# An antibody Fv against an archaeal (Fe-S)-binding protein

The site on this (Fe-S)-binding protein from the TACK group poses a problem of mixed chemistry. Arginines and lysines lie among leucines and tyrosines, on helices flanked by loops with exposed backbone. A binder has to cover the greasy patches without leaving charges and hydrogen-bonding groups buried and unpaired.

The target, possibly one domain of the full protein: MRLQILRELSKCSFCGLCEWVCPVLRIEVKRNYGPRGRVNSILFQLREGLWTKAGEEGIFTCLLCGACSTQCPAGVDIENSVRLFRYYLSKKGIP

The starting Fv: VH: EVKLVESGGGLVKPGGSLKLSCTASGITLSNYAMSWVRQIPEKRLEWVASIHLLGYINYPDSVKGRFTISRDNVRNILYLQMSSLRSEDTALYYCARDYDFDYWGQGTLVTVSS VL: DIVMTQAAFSNPVTLGTSASISCRSTKSLYDEKLGTLLYWYLQKPGQSPQLLIYQGSIRFSGVPDRFSSSGSGTDFTLRISRVEAEDVGVYYCAQDYGKPPTFGGGTKLEIK

Modelled complex:
């Protein structure tokens, strides 16, 4: 899981083009509630072992709608990466 | 650089107990899932325990109820408490990082013999 | 449990030629969202296992490009082009699709 997620998200250049389509970010105007903030939170955990409550809130408030993945110019599958990371955090299986 | 060093292996009689340690450097263990994997000489590798960063623990049926994985976050040490040991538990025991097993220690030998 | 099956030995190979190691699972390791949950490990003589391949075909960091893995749901092949002396060891396939995760019995690669 971890290696797969890390490989996919390492494609991200943090350009922010995915943010305007996120329904959660439109309601809760904090960076951790948007797709770029979620990618950053996941990468902090996977690379540095850093995990915060703000990161957790961002990951678990995602609707898994996939809108952000359609907007990424690097082709990063942000929605599936969030899904995989939730599975990695729980190790309970994919819902 | 990630380094994992197992210790605490040895000779023990059937029904006995042993506690293995895995000392880590270069990572904070509480921020990763960690696993124990064993290798029976000239036989398969077998996963025996995992502890998730959120504290969820998993065992295969072969060791469930006899083995306990735990960690000391202050000392950065992973443990495997083994009890009711059987001859089939004789193996080289590795700690490994995560569920991908991307880093392995050198292993510690556990021999269960009369 | 998902059983992973490997032959215990490959045919001995000449340095610089290609080798293939087969692995079979009793259940498909493919998931539409997760991909193929197959791993390959190498255990060199006297060493602990090291990760070679994850997600069915992706080389781990530092693994030479002469290592590749292919296959479908239940049948997988690790190919080693231009075999070198340092490639000697036992190759294990493994899965993390089912619970518990399981390993193959290992295939020993020998040089002629």

Every structure and outcome here is a computational prediction, and none comes from an assay. Binder residues carry the label VH or VL, and numbering is sequential along each chain. Each variant is built on, and compared with, the best design so far, called the reference.

## The VL framework

The first variant carries VL p.Tyr54Asp, at a framework position where tyrosine rests against the target's Leu3. It is disfavored by the calculation. No reliable binding arrangement emerges, so there are no new contacts to read. A short, charged side chain is plausibly a poor partner for leucine.

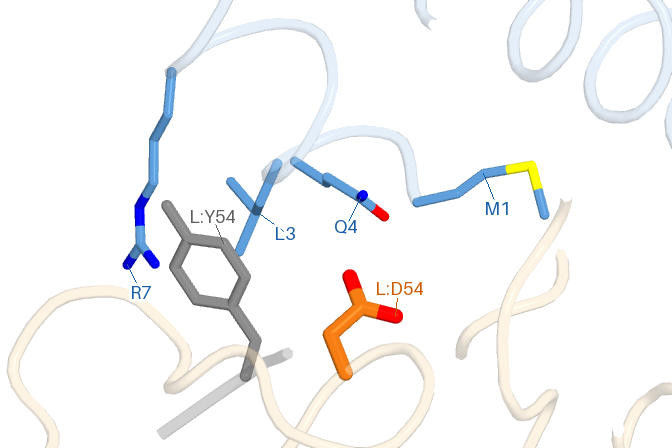
VL p.Tyr54Asp near the target's Met1, Leu3, Gln4 and Arg7, with the old side chain in gray, the new one in orange and target residues in blue. These views use one predicted model apiece and draw its polar contacts as dashes; the text goes by what most predictions agree on, which may be fewer bonds.

VL p.Tyr54Trp puts a larger aromatic group in place of the same ring beside the target's Leu3. This variant underperforms in silico, and its placement is also uncertain. Aromatic character alone appears insufficient, perhaps because the wider indole does not fit.

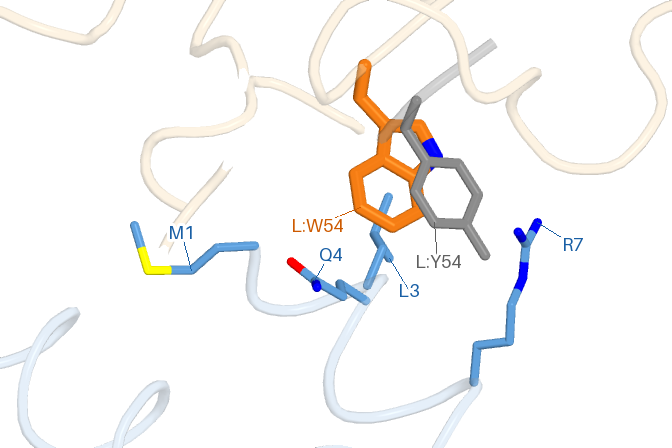
VL p.Tyr54Trp with the target's Met1, Leu3, Gln4 and Arg7.

Next, VL p.Tyr54His comes together with VH p.Tyr56Glu. The VL tyrosine touches the target's Leu3, while the VH tyrosine, in CDR-H2, only grazes its Leu89 and Lys92. The predicted effect is negative, with no dependable model of the complex. Histidine may cover the leucine less well, but either substitution could be responsible. The starting design remains the reference.

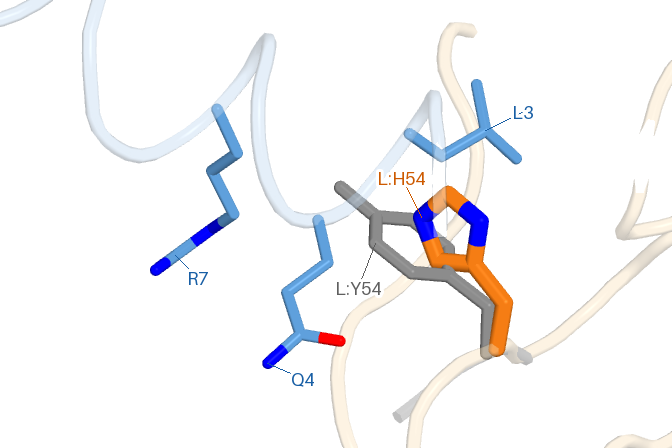
VL p.Tyr54His, overlaid on the earlier design's pose, with the target's Leu3, Gln4 and Arg7.

## The VH loops and the VL framework

In CDR-H3, VH p.Tyr99Ser removes a ring that lies against the target's Tyr88 and Lys91. The modelled interface improves, and this variant becomes the reference.

Serine itself only brushes the target's Met1 and Lys91, but its surroundings shift. VH His52 gives up its contact and hydrogen bond with the target's Leu89 and meets Lys91. VH Tyr56 reaches the target's Ser90, and VL Lys33 forms a salt bridge with its Glu79. The bulky ring may have kept the neighbouring loops from settling.

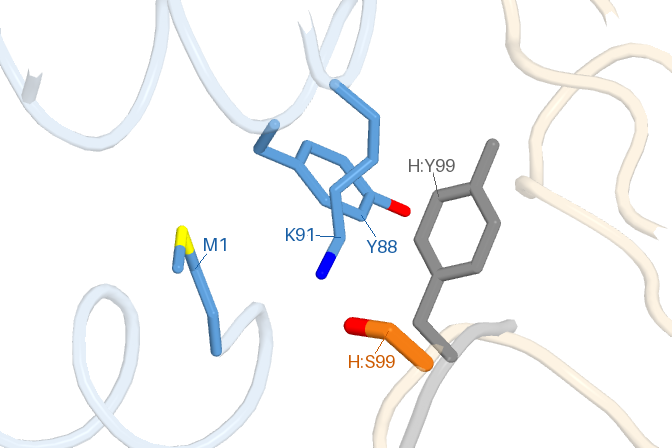
VH p.Tyr99Ser with the target's Met1, Tyr88 and Lys91.

VH p.Tyr56Thr shortens a side chain that now leans on the target's Ser90 and Lys92. The substitution is predicted to be tolerated, with no real gain, and the reference stands. Threonine keeps the Ser90 contact and hydrogen-bonds to that residue's backbone. Meanwhile VL Lys33 loses its salt bridge, and VL Lys99 loses a hydrogen bond to the target's Lys91 backbone. Gains and losses may cancel, and the ring seems dispensable here.

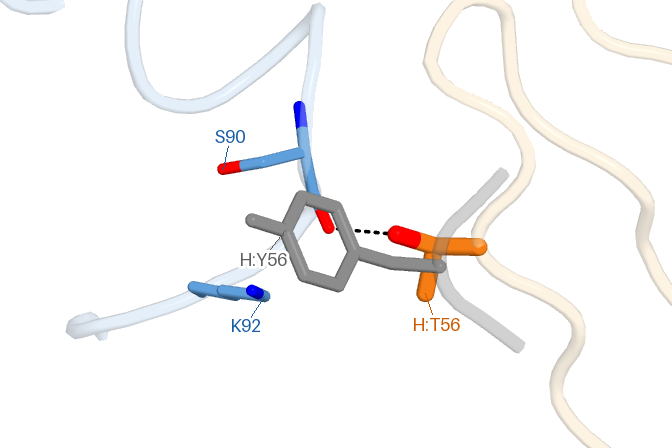
VH p.Tyr56Thr with the target's Ser90 and Lys92.

The following variant combines VH p.Tyr56Ser, at that same contact with the target's Ser90 and Lys92, and VL p.Tyr54Met, where the ring now touches the target's Leu3 and Arg7. It is strongly disfavored by the calculation and cannot be placed with confidence. Since the similar threonine is tolerated at VH 56, suspicion falls on the methionine, although the two substitutions are not separated.

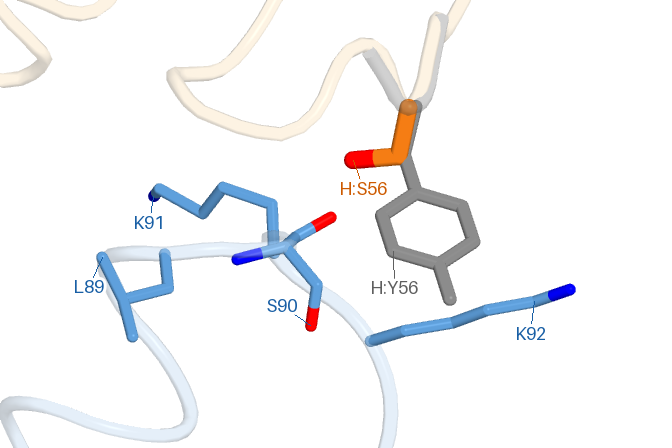
VH p.Tyr56Ser, overlaid on the earlier design's pose, with the target's Leu89, Ser90, Lys91 and Lys92.

VL p.Tyr54Val, made alone, exchanges the ring against the target's Leu3 and Arg7 for a small branched group. The modelled interface deteriorates sharply, leaving no trustworthy arrangement. Hydrophobicity alone is evidently not enough either. Taken together, the variants at this position suggest a need for tyrosine's particular size and shape.

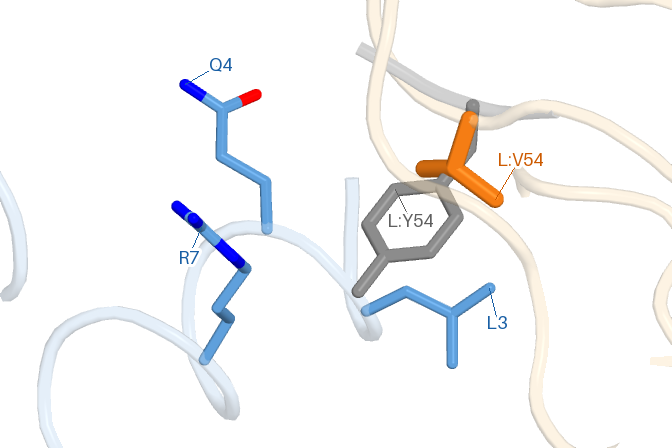
VL p.Tyr54Val, overlaid on the earlier design's pose, with the target's Leu3, Gln4 and Arg7.

VH p.His52Gly and VH p.Leu54Tyr alter CDR-H2 together. The histidine touches the target's Lys91, and the leucine sits against its Leu89, with a hydrogen bond between their backbones. The pair is predicted to be severely damaging, and how the variant would sit is unclear. Glycine could loosen the loop and tyrosine could crowd it, but this variant cannot distinguish the two. The reference is unchanged.

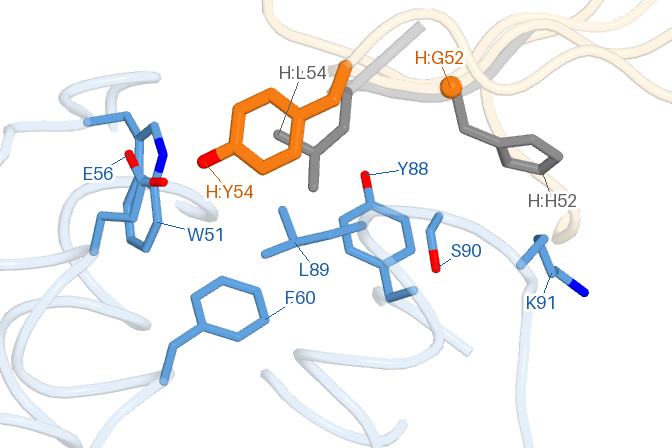
VH p.Leu54Tyr and VH p.His52Gly, overlaid on the earlier design's pose, with the target's Trp51, Glu56, Phe60 and Tyr88 through Lys91.

## Loops facing the target's two ends

VH p.Tyr56Asn is paired with VL p.Leu34Arg. The tyrosine contacts the target's Ser90 and Lys92. The leucine, in CDR-L1, contacts the target's Leu84 and Pro95, and its backbone hydrogen-bonds to Gln4. This variant outperforms the reference in silico and replaces it.

Asparagine keeps both contacts and adds a hydrogen bond to the Ser90 backbone. Arginine still touches Leu84 and Pro95, while the bond to Gln4 passes to the backbone of VL Lys33, which loses its Glu79 salt bridge. VH Leu54 also gains contact with the target's Ser90. A polar group that preserves the packing at VH 56 may help, but neither substitution can be credited alone.

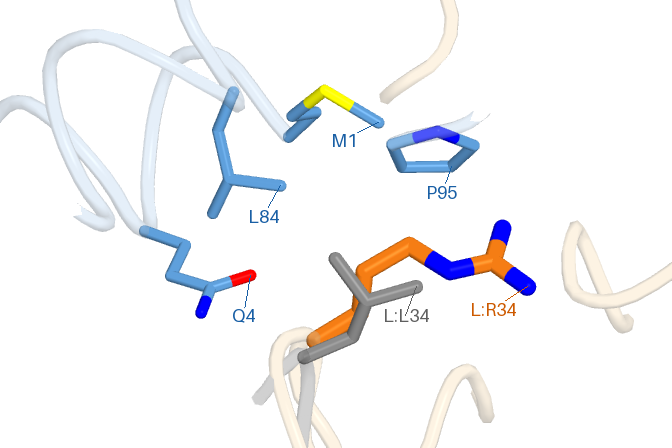
VL p.Leu34Arg with the target's Met1, Gln4, Leu84 and Pro95.

VH p.Ser99Asp places a carboxylate where serine makes only glancing contact with the target's Met1 and Lys91. The predicted effect is positive, and the substitution joins the reference. Aspartate hydrogen-bonds to the Met1 backbone and forms a salt bridge with Lys91. It probably keeps the compactness that distinguishes serine from tyrosine while adding a charge that complements this basic region.

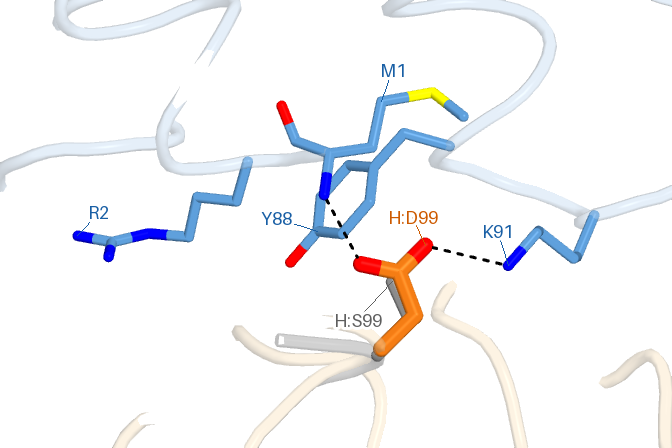
VH p.Ser99Asp with the target's Met1, Arg2, Tyr88 and Lys91.

VL p.Arg34Thr trims the long side chain lying along the target's Leu84 and Pro95. The calculation favors it, making this the new reference.

Threonine retains only the Pro95 packing, and its backbone recovers the Gln4 hydrogen bond from VL Lys33. That lysine shifts its packing from the target's Asn80 to Arg83, and VL Lys99 gains a hydrogen bond to the target's Gly93 backbone. A compact, neutral residue may let the loop sit more comfortably on a positively charged surface.

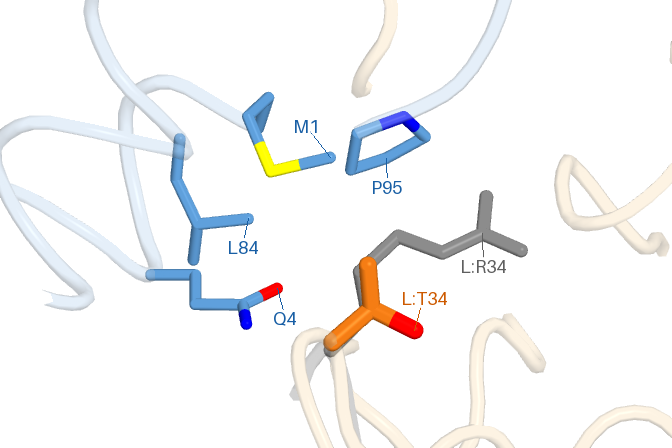
VL p.Arg34Thr with the target's Met1, Gln4, Leu84 and Pro95.

## CDR-H2, CDR-L1 and CDR-H3

VH p.His52Gln changes the residue lying against the target's Ser90 and Lys91. The predicted effect is neutral, so histidine stays. Glutamine preserves both contacts and hydrogen-bonds to the target's Tyr88 backbone, while VH Ala33 gains contact with Tyr88 and VH Asp99 with Lys91. The two polar side chains seem interchangeable, and a richer set of contacts need not mean a better prediction.

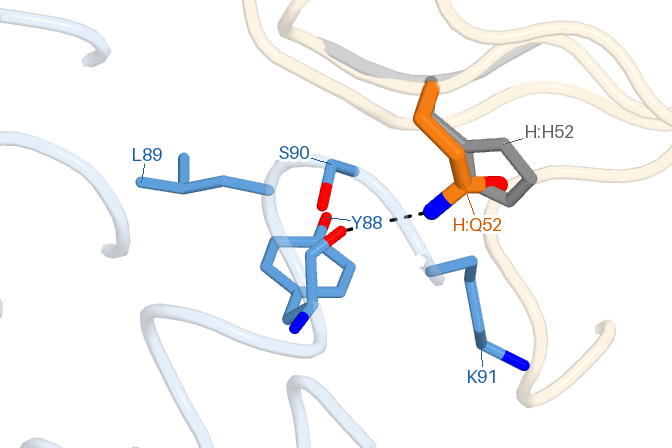
VH p.His52Gln with the target's Tyr88, Leu89, Ser90 and Lys91.

VH p.Leu54Tyr now appears alone, replacing a leucine that touches the target's Leu89 and Ser90 and shares a backbone hydrogen bond with Leu89. It underperforms badly in silico and is not kept.

Tyrosine maintains the Leu89 interactions, loses Ser90, and reaches the target's Phe60 and Trp51, hydrogen-bonding to the latter. Farther away, VH Asp102 gains a salt bridge with the target's Arg2, but VL Thr34 leaves Pro95, VL Lys99 loses its Gly93 bond, and VL Lys33 approaches the like charge of Arg83. The ring may tilt the whole Fv at the expense of VL, though the contacts do not fully explain so large a drop.

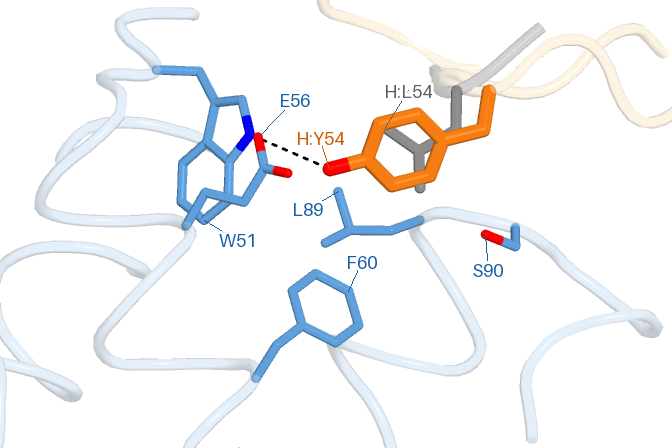
VH p.Leu54Tyr with the target's Trp51, Glu56, Phe60, Leu89 and Ser90.

VL p.Lys33Arg alters a residue that lies against the target's Arg83 and hydrogen-bonds through its backbone to Asn80. The calculation shows no clear preference, and lysine is retained. Arginine keeps those interactions, touches the target's Pro95 and bonds to its backbone. Its charge also sits close to Arg83, which may offset the additions.

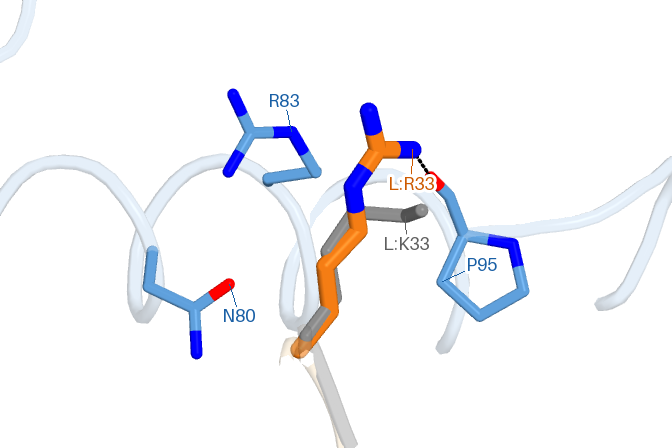
VL p.Lys33Arg with the target's Asn80, Arg83 and Pro95.

VH p.Asp100Glu is combined with VH p.Leu54Tyr. The aspartate touches the target's Leu3 and hydrogen-bonds to the backbone of Met1, Arg2 and Leu3, while the leucine holds its Leu89 and Ser90. The modelled interface deteriorates greatly, and the reference stands.

Glutamate reproduces the aspartate's interactions. Tyrosine, however, abandons Leu89 and Ser90 for the target's Trp51 and Ile94, and VL Lys99 again loses its Gly93 bond. Tyrosine is the likelier cause, being damaging by itself, so the effect of glutamate remains unresolved.

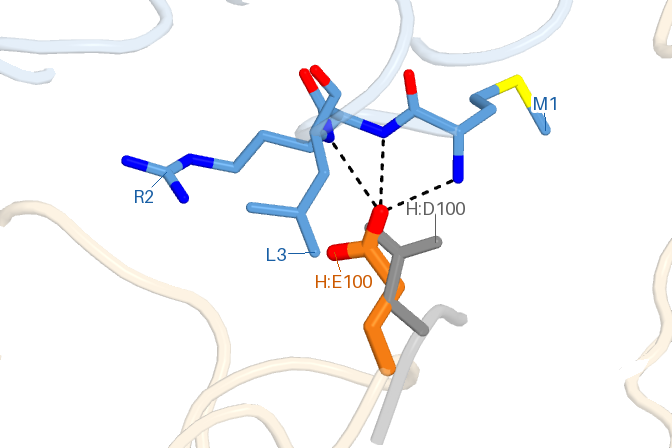
VH p.Asp100Glu with the target's Met1, Arg2 and Leu3.

## What the target asks of a binder

The best design overall carries VH p.Tyr56Asn, VH p.Tyr99Asp and VL p.Leu34Thr. It far outperforms the starting Fv in silico, and its interface is modelled with confidence.

Its sequence: VH: EVKLVESGGGLVKPGGSLKLSCTASGITLSNYAMSWVRQIPEKRLEWVASIHLLGNINYPDSVKGRFTISRDNVRNILYLQMSSLRSEDTALYYCARDDDFDYWGQGTLVTVSS VL: DIVMTQAAFSNPVTLGTSASISCRSTKSLYDEKTGTLLYWYLQKPGQSPQLLIYQGSIRFSGVPDRFSSSGSGTDFTLRISRVEAEDVGVYYCAQDYGKPPTFGGGTKLEIK

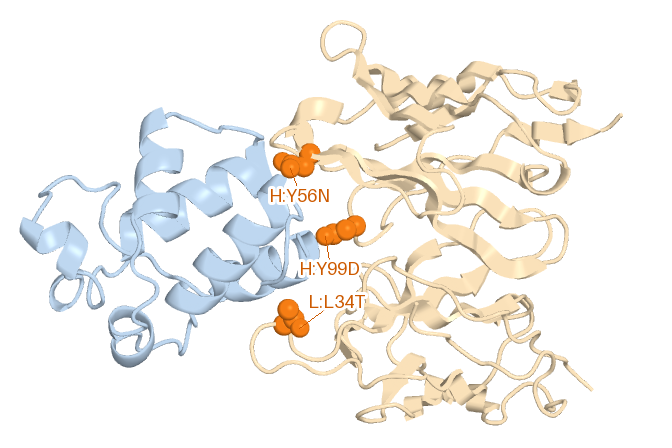
The whole final complex, with the target in pale blue, the binder in pale orange and side chains that differ from the start as orange spheres.

The predictions favor a compact, acidic CDR-H3. VH Asp98 contacts the target's Arg2 and Tyr88, VH Asp99 links Met1 and Lys91, and VH Asp100 engages the N-terminal backbone. VL Asp96 also pairs with Lys91. Of these, only position 99 is varied on its own, and there aspartate is preferred to serine, and serine to tyrosine.

Hydrophobic contacts appear to need a precise fit. The predictions favor tyrosine at VL 54, against the target's Leu3, and leucine at VH 54, which joins VH Leu53 against the target's Leu89. Polar side chains suit the stretch from Ser90 to Lys92, with histidine or glutamine at VH 52 and asparagine or threonine acceptable at VH 56. Near the target's Pro95, threonine is preferred to arginine at VL 34, while VL 33 accepts lysine or arginine.

The changes to avoid, on these predictions, are replacing VL Tyr54, putting tyrosine at VH 54 and restoring the bulky ring at VH 99.